# Fv binder to a DUF3850 domain-containing protein: design notes

The target is a DUF3850 domain-containing protein from the Parcubacteria group, and the binder is an antibody Fv made of VH and VL. Every structure and outcome on this page was computed by a prediction model; none was measured at the bench.

Target sequence: MAIIRKKLWPKWFKIMMSGKQNVQMRLADFKIKPGDVLLLEEWDPEKKEYTGKLLRKKVKRVIKFNPLDFYTTKAIKKYGCYLIEF

Starting design: VH: EVQLVESGGGLVQPGGSLRLSCAASGFTISNYEIHWVRQAPGKGLEWVASIIPRVSVTSYADSVKGRFTISADTSKNTAYLQMNSLRAEDTAVYYCARDTLGKGDSFYMDYWGQGTLVTVSS VL: DIQMTQSPSSLSASVGDRVTITCRASQSILYNLAWYQQKPGKAPKLLIYSADTLQSGVPSRFSGSRSGTDFTLTISSLQPEDFATYYCQQDYVYPFTFGQGTKVEIK

Backbone model:
């Protein structure tokens, strides 16, 4: 079981705290697997400091993909992407 | 057998300092989270601080932030609470507790020590 | 910080009574709520975690439930050993917080 620290801006921290969104999108530049613990530390980008708020999330599933396998950079810049949860 | 033993409590004057220890046995603290929870005489429980030793992540209640420092020495399997600038309202029994840190798919405090009394009085 | 408002502060009951203690979170905590029992001079003992999951070794007369930000601890038939103080605690967002406690006394 690995413990992985990630900064999260206050807007996104509030969304994750609500429980209405149970997904995170991150660059796949680190190792992560089901059963790991993700520490989401609220971080204020204007003050450049941690706020002291923290959430612990146990990883259930990791899906690695590259959106450029499906779309152009131009299309991604124009529309963005949806993550659609059922 | 999982055990947590607090020590280092005592009588101290306001403005003084004290270091509490939480000695763990039957498990390795680097695989868990350790919390300090206190209880003033005749009062309720108050969460004070926690540490995840593996990644050195600490958290504090606002009432103690800036005055208390939680730490861990994994070679001694022991967590510490350094308490500085002590006030009368810090008078309490101090418990340490182990948090599962997501083992078994949930987070909860499953084992507690017996507590150590800190009295801050002139 | 998330405030945990526990009620009642105390209650008197007889052996065999059904006892209900409530706890309200000031914000969403999902199911991240624990219930503890504490007897005088002793450390707290975990009864319920994740709002409704009974800790191993805890009698089945204890149960927990959640409705939104309202949480309930129920003792279906009070026993002599259940006279104690009960606390709720959110373990969702740091800093963690406890309710003020409910003392359950003999009538």
């Amino acid at each position: 079981m690995a413990i992985i620290r990630k900064k999260l801006w206050p807007k996104w921290f509030k969304i994750m705290m609500s429980g209405k969104q149970n997904v995170q999108m991150r660059l796949a530049d680190f190792k992560i697997k089901p059963g790991d613990v993700l520490l989401l530390e609220e971080w204020d980008p204007e003050k450049k400091e941690y706020t002291g708020k923290l959430l612990r999330k146990k990883v259930k599933r990791v899906i690695k993909f590259n959106p450029l396998d499906f779309y152009t950079t131009k299309a991604i810049k124009k529309y963005g992407c949806y993550l659609i949860e059922f | 057998e999982v055990q947590l033993v607090e020590s280092g409590g005592g009588l101290v004057q306001p403005g003084g300092s004290l270091r509490l220890s939480c000695a763990a046995s039957g498990f390795t603290i680097s695989n868990y989270e350790i919390h300090w929870v206190r209880q003033a005489p005749g009062k309720g429980l108050e969460w004070v601080a926690s540490i995840i030793p593996r990644v050195s992540v600490t958290s504090y209640a606002d009432s103690v932030k800036g005055r208390f420092t939680i730490s861990a020495d994994t070679s001694k399997n022991t967590a510490y609470l350094q308490m500085n600038s002590l006030r009368a309202e810090d008078t309490a029994v101090y418990y340490c507790a182990r948090d599962t840190l997501g083992k078994g798919d949930s987070f909860y405090m499953d084992y507690w020590g017996q507590g150590t009394l800190v009295t801050v009085s002139s | 910080d998330i405030q945990m408002t526990q009620s009642p502060s105390s209650l008197s009951a007889s052996v065999g009574d059904r006892v209900t203690i409530t706890c309200r979170a000031s914000q969403s905590i999902l199911y991240n709520l624990a219930w503890y029992q504490q007897k005088p001079g002793k450390a707290p003992k975990l009864l319920i975690y994740s709002a409704d999951t009974l800790q191993s070794g805890v009698p089945s007369r204890f149960s927990g439930s959640r409705s939104g930000t309202d949480f309930t601890l129920t003792i279906s038939s009070l026993q002599p050993e259940d006279f104690a103080t009960y606390y709720c605690q959110q373990d969702y967002v740091y800093p963690f917080t406890f309710g003020q406690g409910t003392k359950v006394e003999i009538k």

Residues are numbered sequentially along each chain shown, not by an antibody scheme.

## The starting design

The predicted interface centred on target strands. In VH, Glu33 (CDR-H1) and Asp99 (CDR-H3) formed salt bridges with target Arg56. Ile52, Val55 and Val57 of CDR-H2 lay against target Ile3, Arg5 and Leu39, while Arg54 hydrogen-bonded to the backbone of target Met1. In CDR-H3, Leu101 covered target Met1 and Ile3, and Phe107 covered target Val37 and Arg56.

VL reached the target's helix and a neighbouring strand. Leu30 (CDR-L1) touched target Gly19. In CDR-L3, Tyr92 and Val93 sat on target Met17, Tyr94 paired backbone to backbone with target Leu54, and Phe96 lay on target Arg56.

Each round below tested mutations on the working design, meaning the best design so far.

## 1. VL S28W + VL F96D

This pair was a far poorer predicted binder, and the working design stayed as it was. Ser28, in CDR-L1, had only grazed target Met17 and Ser18. Phe96, in CDR-L3, had rested on target Arg56. The model gave no trustworthy placement for either new side chain, so the new contacts cannot be read. One likely factor is that the small, charged aspartate could not replace the broad aromatic surface of Phe96.

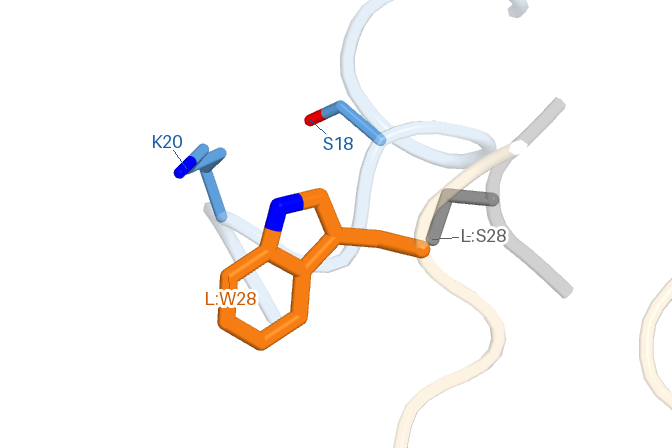
Close-up of VL S28W, with the old side chain in gray, the new one in orange and target residues Ser18 and Lys20 in blue. In every panel, a dashed line is a polar contact in that particular model; the text follows the consensus of the predictions, so the two can differ.

## 2. VH L101I + VL Y92K

Predicted affinity was far lower, so neither mutation was kept. In CDR-H3, Ile101 still covered target Met1 and Ile3 and added Val37. In CDR-L3, Lys92 still lay against target Met17 and Leu55, but the hydrogen bonds Tyr92 had made to the backbone of Met16 and Met17 were gone. The lysine also put a positive charge near target Lys57, which probably did not help.

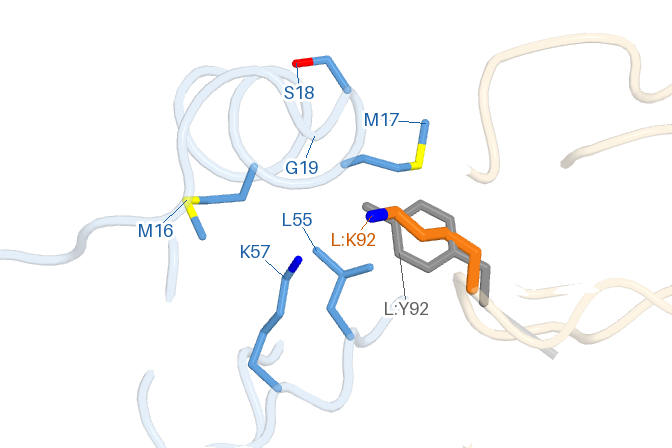
Close-up of VL Y92K, with target residues Met16, Met17, Ser18, Gly19, Leu55 and Lys57.

## 3. VH V57L + VL L30K

With these two mutations the design was a better predicted binder, and both were carried forward. Val57, in CDR-H2, had touched target Arg5 and Leu39; Leu57 kept those contacts and added Glu41 and Leu54. In CDR-L1, Leu30 had sat on target Gly19, whereas Lys30 hydrogen-bonded to Asn22, despite lying near the like charge of Lys57. VH Val55 and Ser56 also gained backbone hydrogen bonds to target Arg5. The larger greasy side chain at 57 plausibly helped, but the round did not separate it from Lys30.

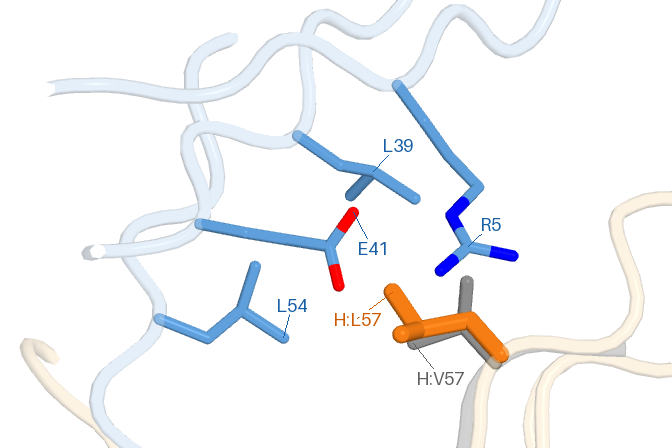
Close-up of VH V57L, with target residues Arg5, Leu39, Glu41 and Leu54.

## 4. VH F107Q + VL K30N

The result was a far poorer predicted binder, leaving the working design unchanged. Phe107, in CDR-H3, had covered target Val37, Arg56 and Lys58, and Lys30 had held its hydrogen bond to target Asn22. Neither replacement was placed reliably. Glutamine is polar and has no ring, so it was probably a weak substitute for phenylalanine against Val37 and Arg56.

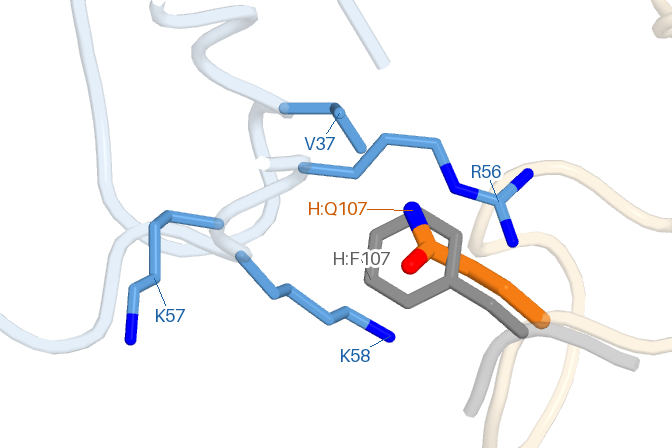
Close-up of VH F107Q, with target residues Val37, Arg56, Lys57 and Lys58.

## 5. VH R54S + VL Y94F

Predicted affinity was higher, and this pair joined the working design. In CDR-H2, Arg54 had hydrogen-bonded to the backbone of target Met1 and lain on Ile3; Ser54 only grazed Ile3. In CDR-L3, Phe94 kept the backbone pairing with target Leu54 and the contacts with Leu54 and Arg56, but lost the tyrosine's hydrogen bond to Arg56. VH Lys65, in the framework, gained a hydrogen bond to the backbone of target Thr51. On balance, the contacts do not clearly explain the gain, nor show which mutation brought it.

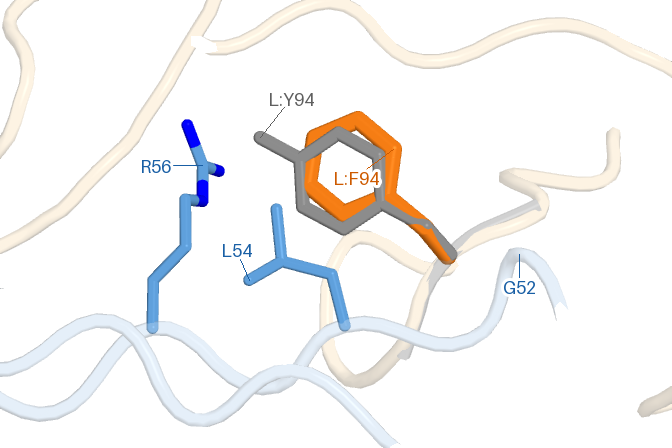
Close-up of VL Y94F, with target residues Gly52, Leu54 and Arg56.

## 6. VH I52M + VH L57K

This CDR-H2 pair was a far poorer predicted binder and was dropped. Met52 reached further than Ile52, touching target Ile3 and Arg56 as well as Leu39. Lys57 formed a salt bridge with target Glu41, but it gave up Leu39 and Leu54 and sat close to the like charge of Arg5. The backbone hydrogen bonds from Val55 and Ser56 to Arg5 disappeared too. Putting a charge where a greasy side chain had been is the likeliest problem.

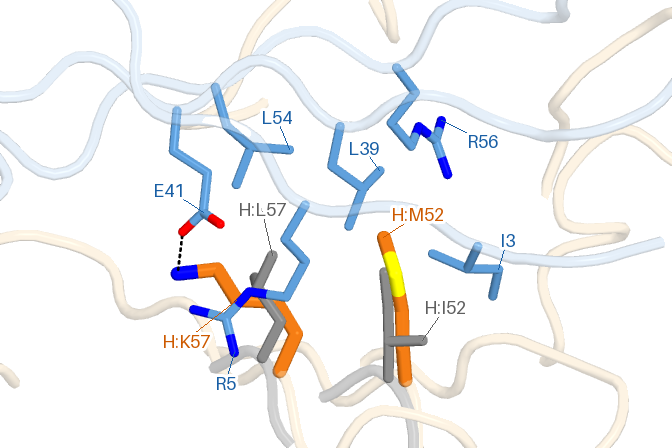
Close-up of VH L57K and VH I52M, with target residues Ile3, Arg5, Leu39, Glu41, Leu54 and Arg56.

## 7. VH H35Q + VH L57Y

Here predicted affinity was lower, and the working design stood. Position 35, in CDR-H1, only brushed target Arg56 both before and after. At 57, tyrosine kept contact with target Arg5, Glu41 and Leu54 but lost Leu39. The hydrogen bond from VH Lys65 to the target backbone was also lost. Tyrosine's bulkier, more polar side chain probably matched this greasy spot less well than leucine.

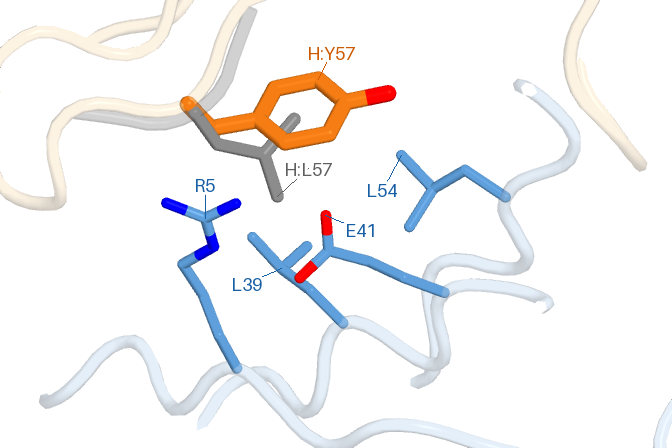
Close-up of VH L57Y, with target residues Arg5, Leu39, Glu41 and Leu54.

## 8. VH H35E + VH L57Q

The double mutant was a poorer predicted binder, so it was not adopted. Glu35 stayed at the edge of contact with target Arg56, with no salt bridge seen. Gln57 gained a hydrogen bond to target Glu41 and kept Arg5 and Leu39, but lost Leu54. VL Phe96 now lay on Arg56. The new hydrogen bond evidently did not make up for the change, perhaps because glutamine is more polar than leucine.

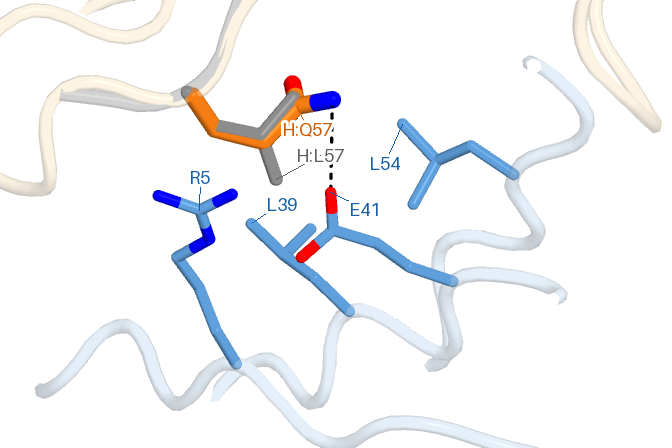
Close-up of VH L57Q, with target residues Arg5, Leu39, Glu41 and Leu54.

## 9. VH V55F + VH F107V

Predicted affinity fell far below that of the working design, which was retained. Val55 had sat on target Ile3 and Arg5, with its backbone hydrogen-bonded to Arg5. Phe107 had covered target Val37 and Arg56. No dependable arrangement was predicted for the mutant. Valine is much smaller than phenylalanine and not aromatic, so position 107 probably lost cover, though the larger Phe55 may have contributed.

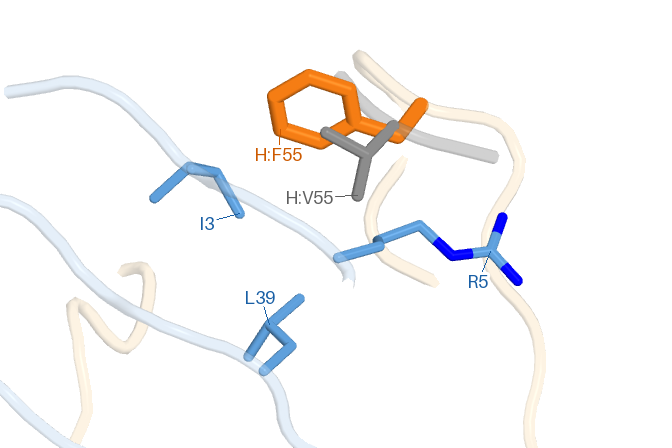
Close-up of VH V55F, with the variant laid onto the earlier design's pose and target residues Ile3, Arg5 and Leu39.

## 10. VH G104S + VH F107M

These CDR-H3 mutations together gave a far poorer predicted binder, and neither was kept. Ser104 lost the backbone hydrogen bond that Gly104 had made to target Lys58. Met107 still covered target Arg56 but no longer touched Val37. Methionine is greasy yet has no ring, which suggests that greasiness alone was not enough at 107. The change at 104 could also have contributed.

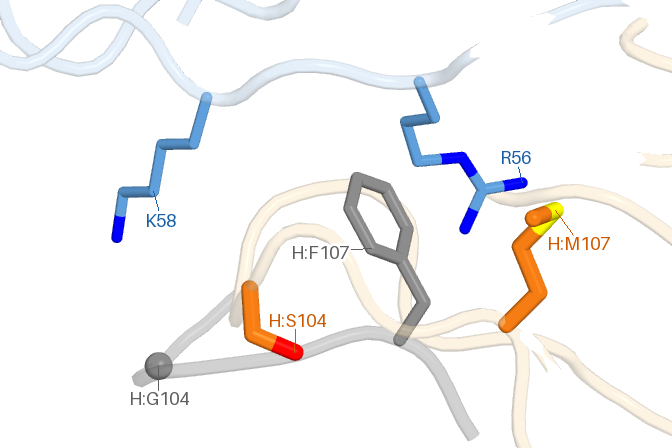
Close-up of VH F107M and VH G104S, with the old binder laid onto the new pose and target residues Arg56 and Lys58.

## 11. VH D99E + VL F94I

The outcome was a poorer predicted binder, and the working design carried on unaltered. Glu99 kept the salt bridge with target Arg56. Ile94 kept the backbone pairing with target Leu54 and the contacts with Leu54 and Arg56. Elsewhere, VH Gly104 lost its hydrogen bond to target Lys58, while VL Phe96 gained contact with Arg56. The loss of an aromatic ring at 94 may matter, but the listed contacts hardly show it.

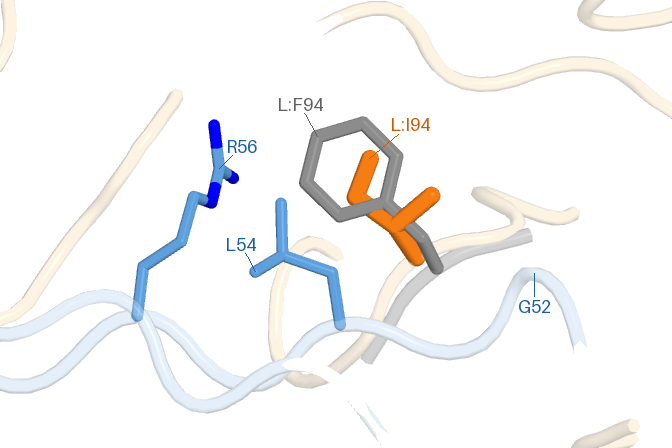
Close-up of VL F94I, with target residues Gly52, Leu54 and Arg56.

## 12. VH L101N + VL P95V

Predicted affinity was far lower, and both mutations were discarded. Leu101, in CDR-H3, had covered target Ile3, while Pro95, in CDR-L3, had only skirted Gly52. The model was not confident where either replacement sat. Polar asparagine was probably a poor partner for greasy Ile3.

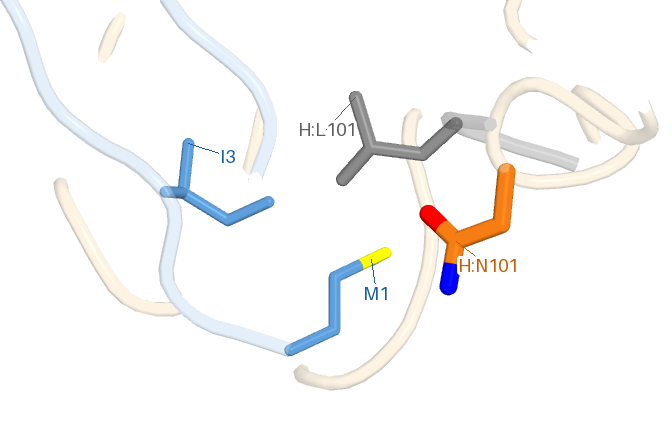
Close-up of VH L101N, with the variant laid onto the earlier design's pose and target residues Met1 and Ile3.

## 13. VH S56G + VL S28G

Predicted affinity was essentially unchanged, and the working design was kept. Gly56, in CDR-H2, lost the backbone hydrogen bond to target Arg5 and merely grazed that residue. Gly28 still skimmed target Met17. The hydrogen bond from VH Lys65 to target Thr51 vanished as well. These contacts therefore seem to have counted for little in the prediction, unless opposing effects cancelled out.

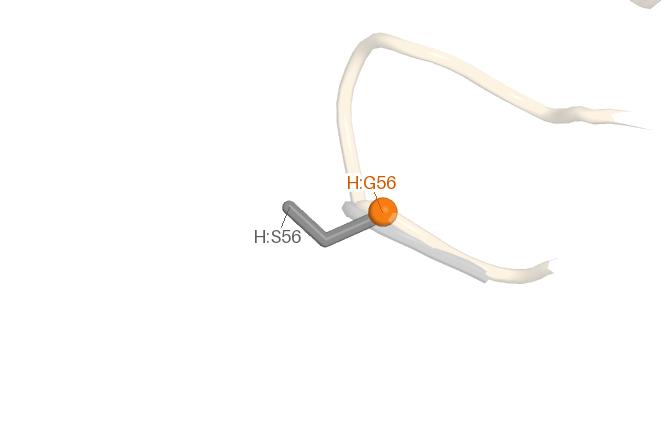
Close-up of VH S56G, with no target residue close enough to be drawn.

## 14. VH L101Y + VL P95S

This was another far poorer predicted binder, and the working design did not change. Leu101 had again been the residue on target Ile3, with Pro95 at the margin near Gly52. Neither Tyr101 nor Ser95 received a reliable position. Tyrosine is bulkier and more polar than leucine, so it may not have fitted the same space.

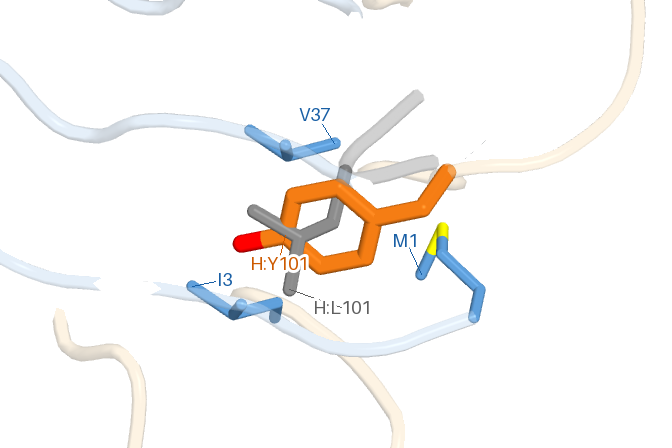
Close-up of VH L101Y, with target residues Met1, Ile3 and Val37.

## 15. VH L57V + VL Y92Q

Reverting 57 to valine alongside Y92Q gave lower predicted affinity, so the working design remained. Val57 kept target Arg5 and Leu39 but lost Glu41 and Leu54. Gln92 kept the hydrogen bond to the backbone of target Met17 but no longer covered that residue. Backbone hydrogen bonds from VH Val55 and Ser56 to Arg5 were lost as well. Both positions had less side chain to cover the target, a plausible shared cause.

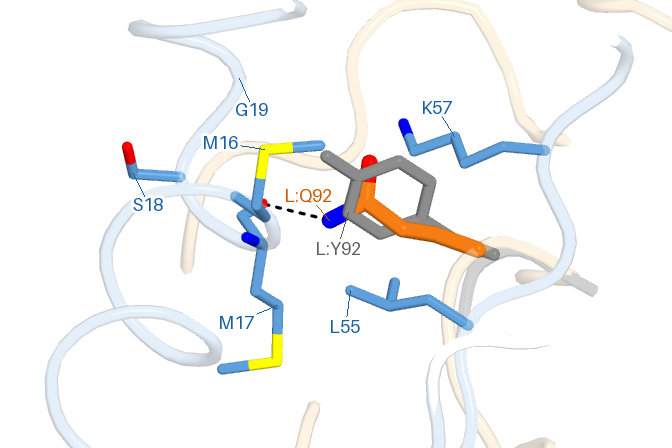
Close-up of VL Y92Q, with target residues Met16, Met17, Ser18, Gly19, Leu55 and Lys57.

## 16. VH K103S + VH G104L

The pair made a poorer predicted binder and went no further. Lys103, in CDR-H3, had lain along target Met1, which the much shorter Ser103 barely reached. Leu104 preserved the backbone hydrogen bond to target Lys58. Lost cover over Met1 is a reasonable suspect, although the bulk added at 104 cannot be excluded.

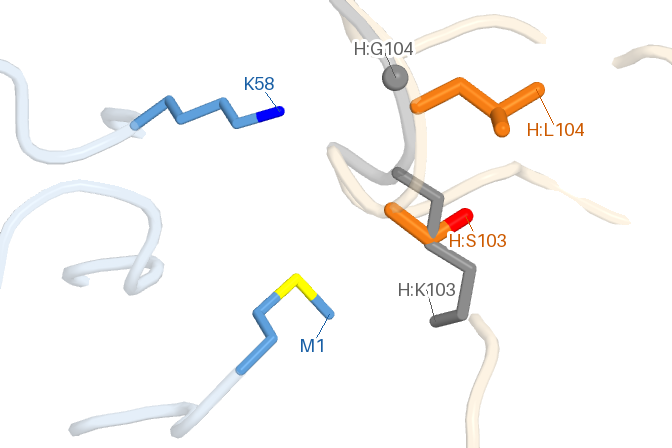
Close-up of VH K103S and VH G104L, with target residues Met1 and Lys58.

## 17. VL S28A + VL Y92R

Predicted affinity was far lower, and the working design was left in place. Ala28 had no lasting contact with the target. Arg92 hydrogen-bonded to the backbone of target Met16 and Met17 but no longer covered Met17, and its charge sat near Lys57. VL Ile2 also lost Met17, and VL Lys30 lost Asn22. Replacing an aromatic ring with a positive charge probably suited this area poorly.

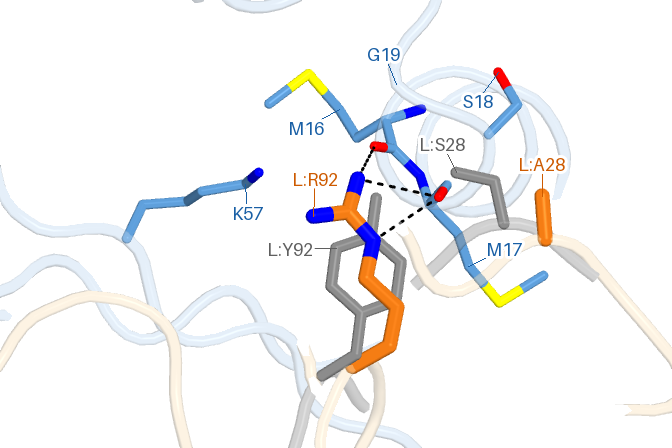
Close-up of VL Y92R and VL S28A, with target residues Met16, Met17, Ser18, Gly19 and Lys57.

## The final design

The best design was the one reached in round 5, carrying VH V57L + VH R54S + VL L30K + VL Y94F. It is a better predicted binder than the starting design, with moderate confidence in its interface.

Final design: VH: EVQLVESGGGLVQPGGSLRLSCAASGFTISNYEIHWVRQAPGKGLEWVASIIPSVSLTSYADSVKGRFTISADTSKNTAYLQMNSLRAEDTAVYYCARDTLGKGDSFYMDYWGQGTLVTVSS VL: DIQMTQSPSSLSASVGDRVTITCRASQSIKYNLAWYQQKPGKAPKLLIYSADTLQSGVPSRFSGSRSGTDFTLTISSLQPEDFATYYCQQDYVFPFTFGQGTKVEIK

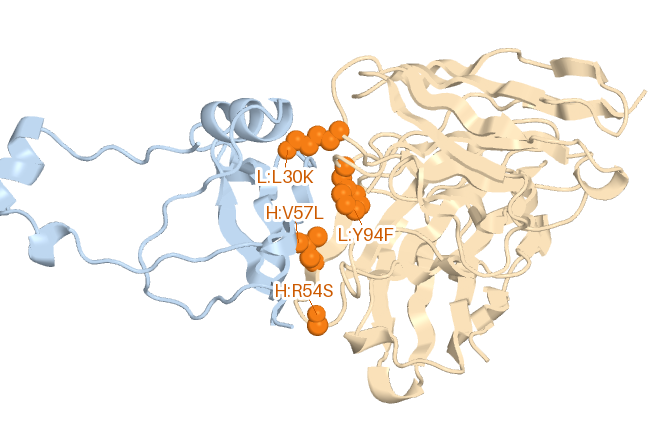
The whole final complex, with the target in pale blue, the binder in pale orange and the side chains that differ from the start as orange spheres.

## What this target wants from a binder

The predictions favor a greasy, mid-sized side chain at VH 57. Leucine spanned target Leu39 and Leu54, while valine, lysine, tyrosine and glutamine each lost at least one of them. VH 107 appears to need phenylalanine over target Val37 and Arg56, since glutamine, valine and methionine all did far worse. Leucine is also favored at VH 101, beside target Ile3. All these replacements were tested in pairs, so the evidence is consistent rather than isolated.

In VL, tyrosine is favored at 92, where it both covers target Met17 and hydrogen-bonds to its backbone. Lysine, arginine and glutamine each kept only one of those roles. An aromatic residue looks preferable at 94, with phenylalanine in the final design. Lys30 is compatible with a good prediction, so positive charge near target Lys57 is not always harmful, but it looks risky at 92.

Acidic VH Glu33 and Asp99 suit target Arg56, though Glu33 was never varied. VH 56 and VL 28 seem to tolerate glycine. What to avoid, on these predictions, is polar or charged replacement of the greasy contacts, even when it offers a new hydrogen bond or salt bridge.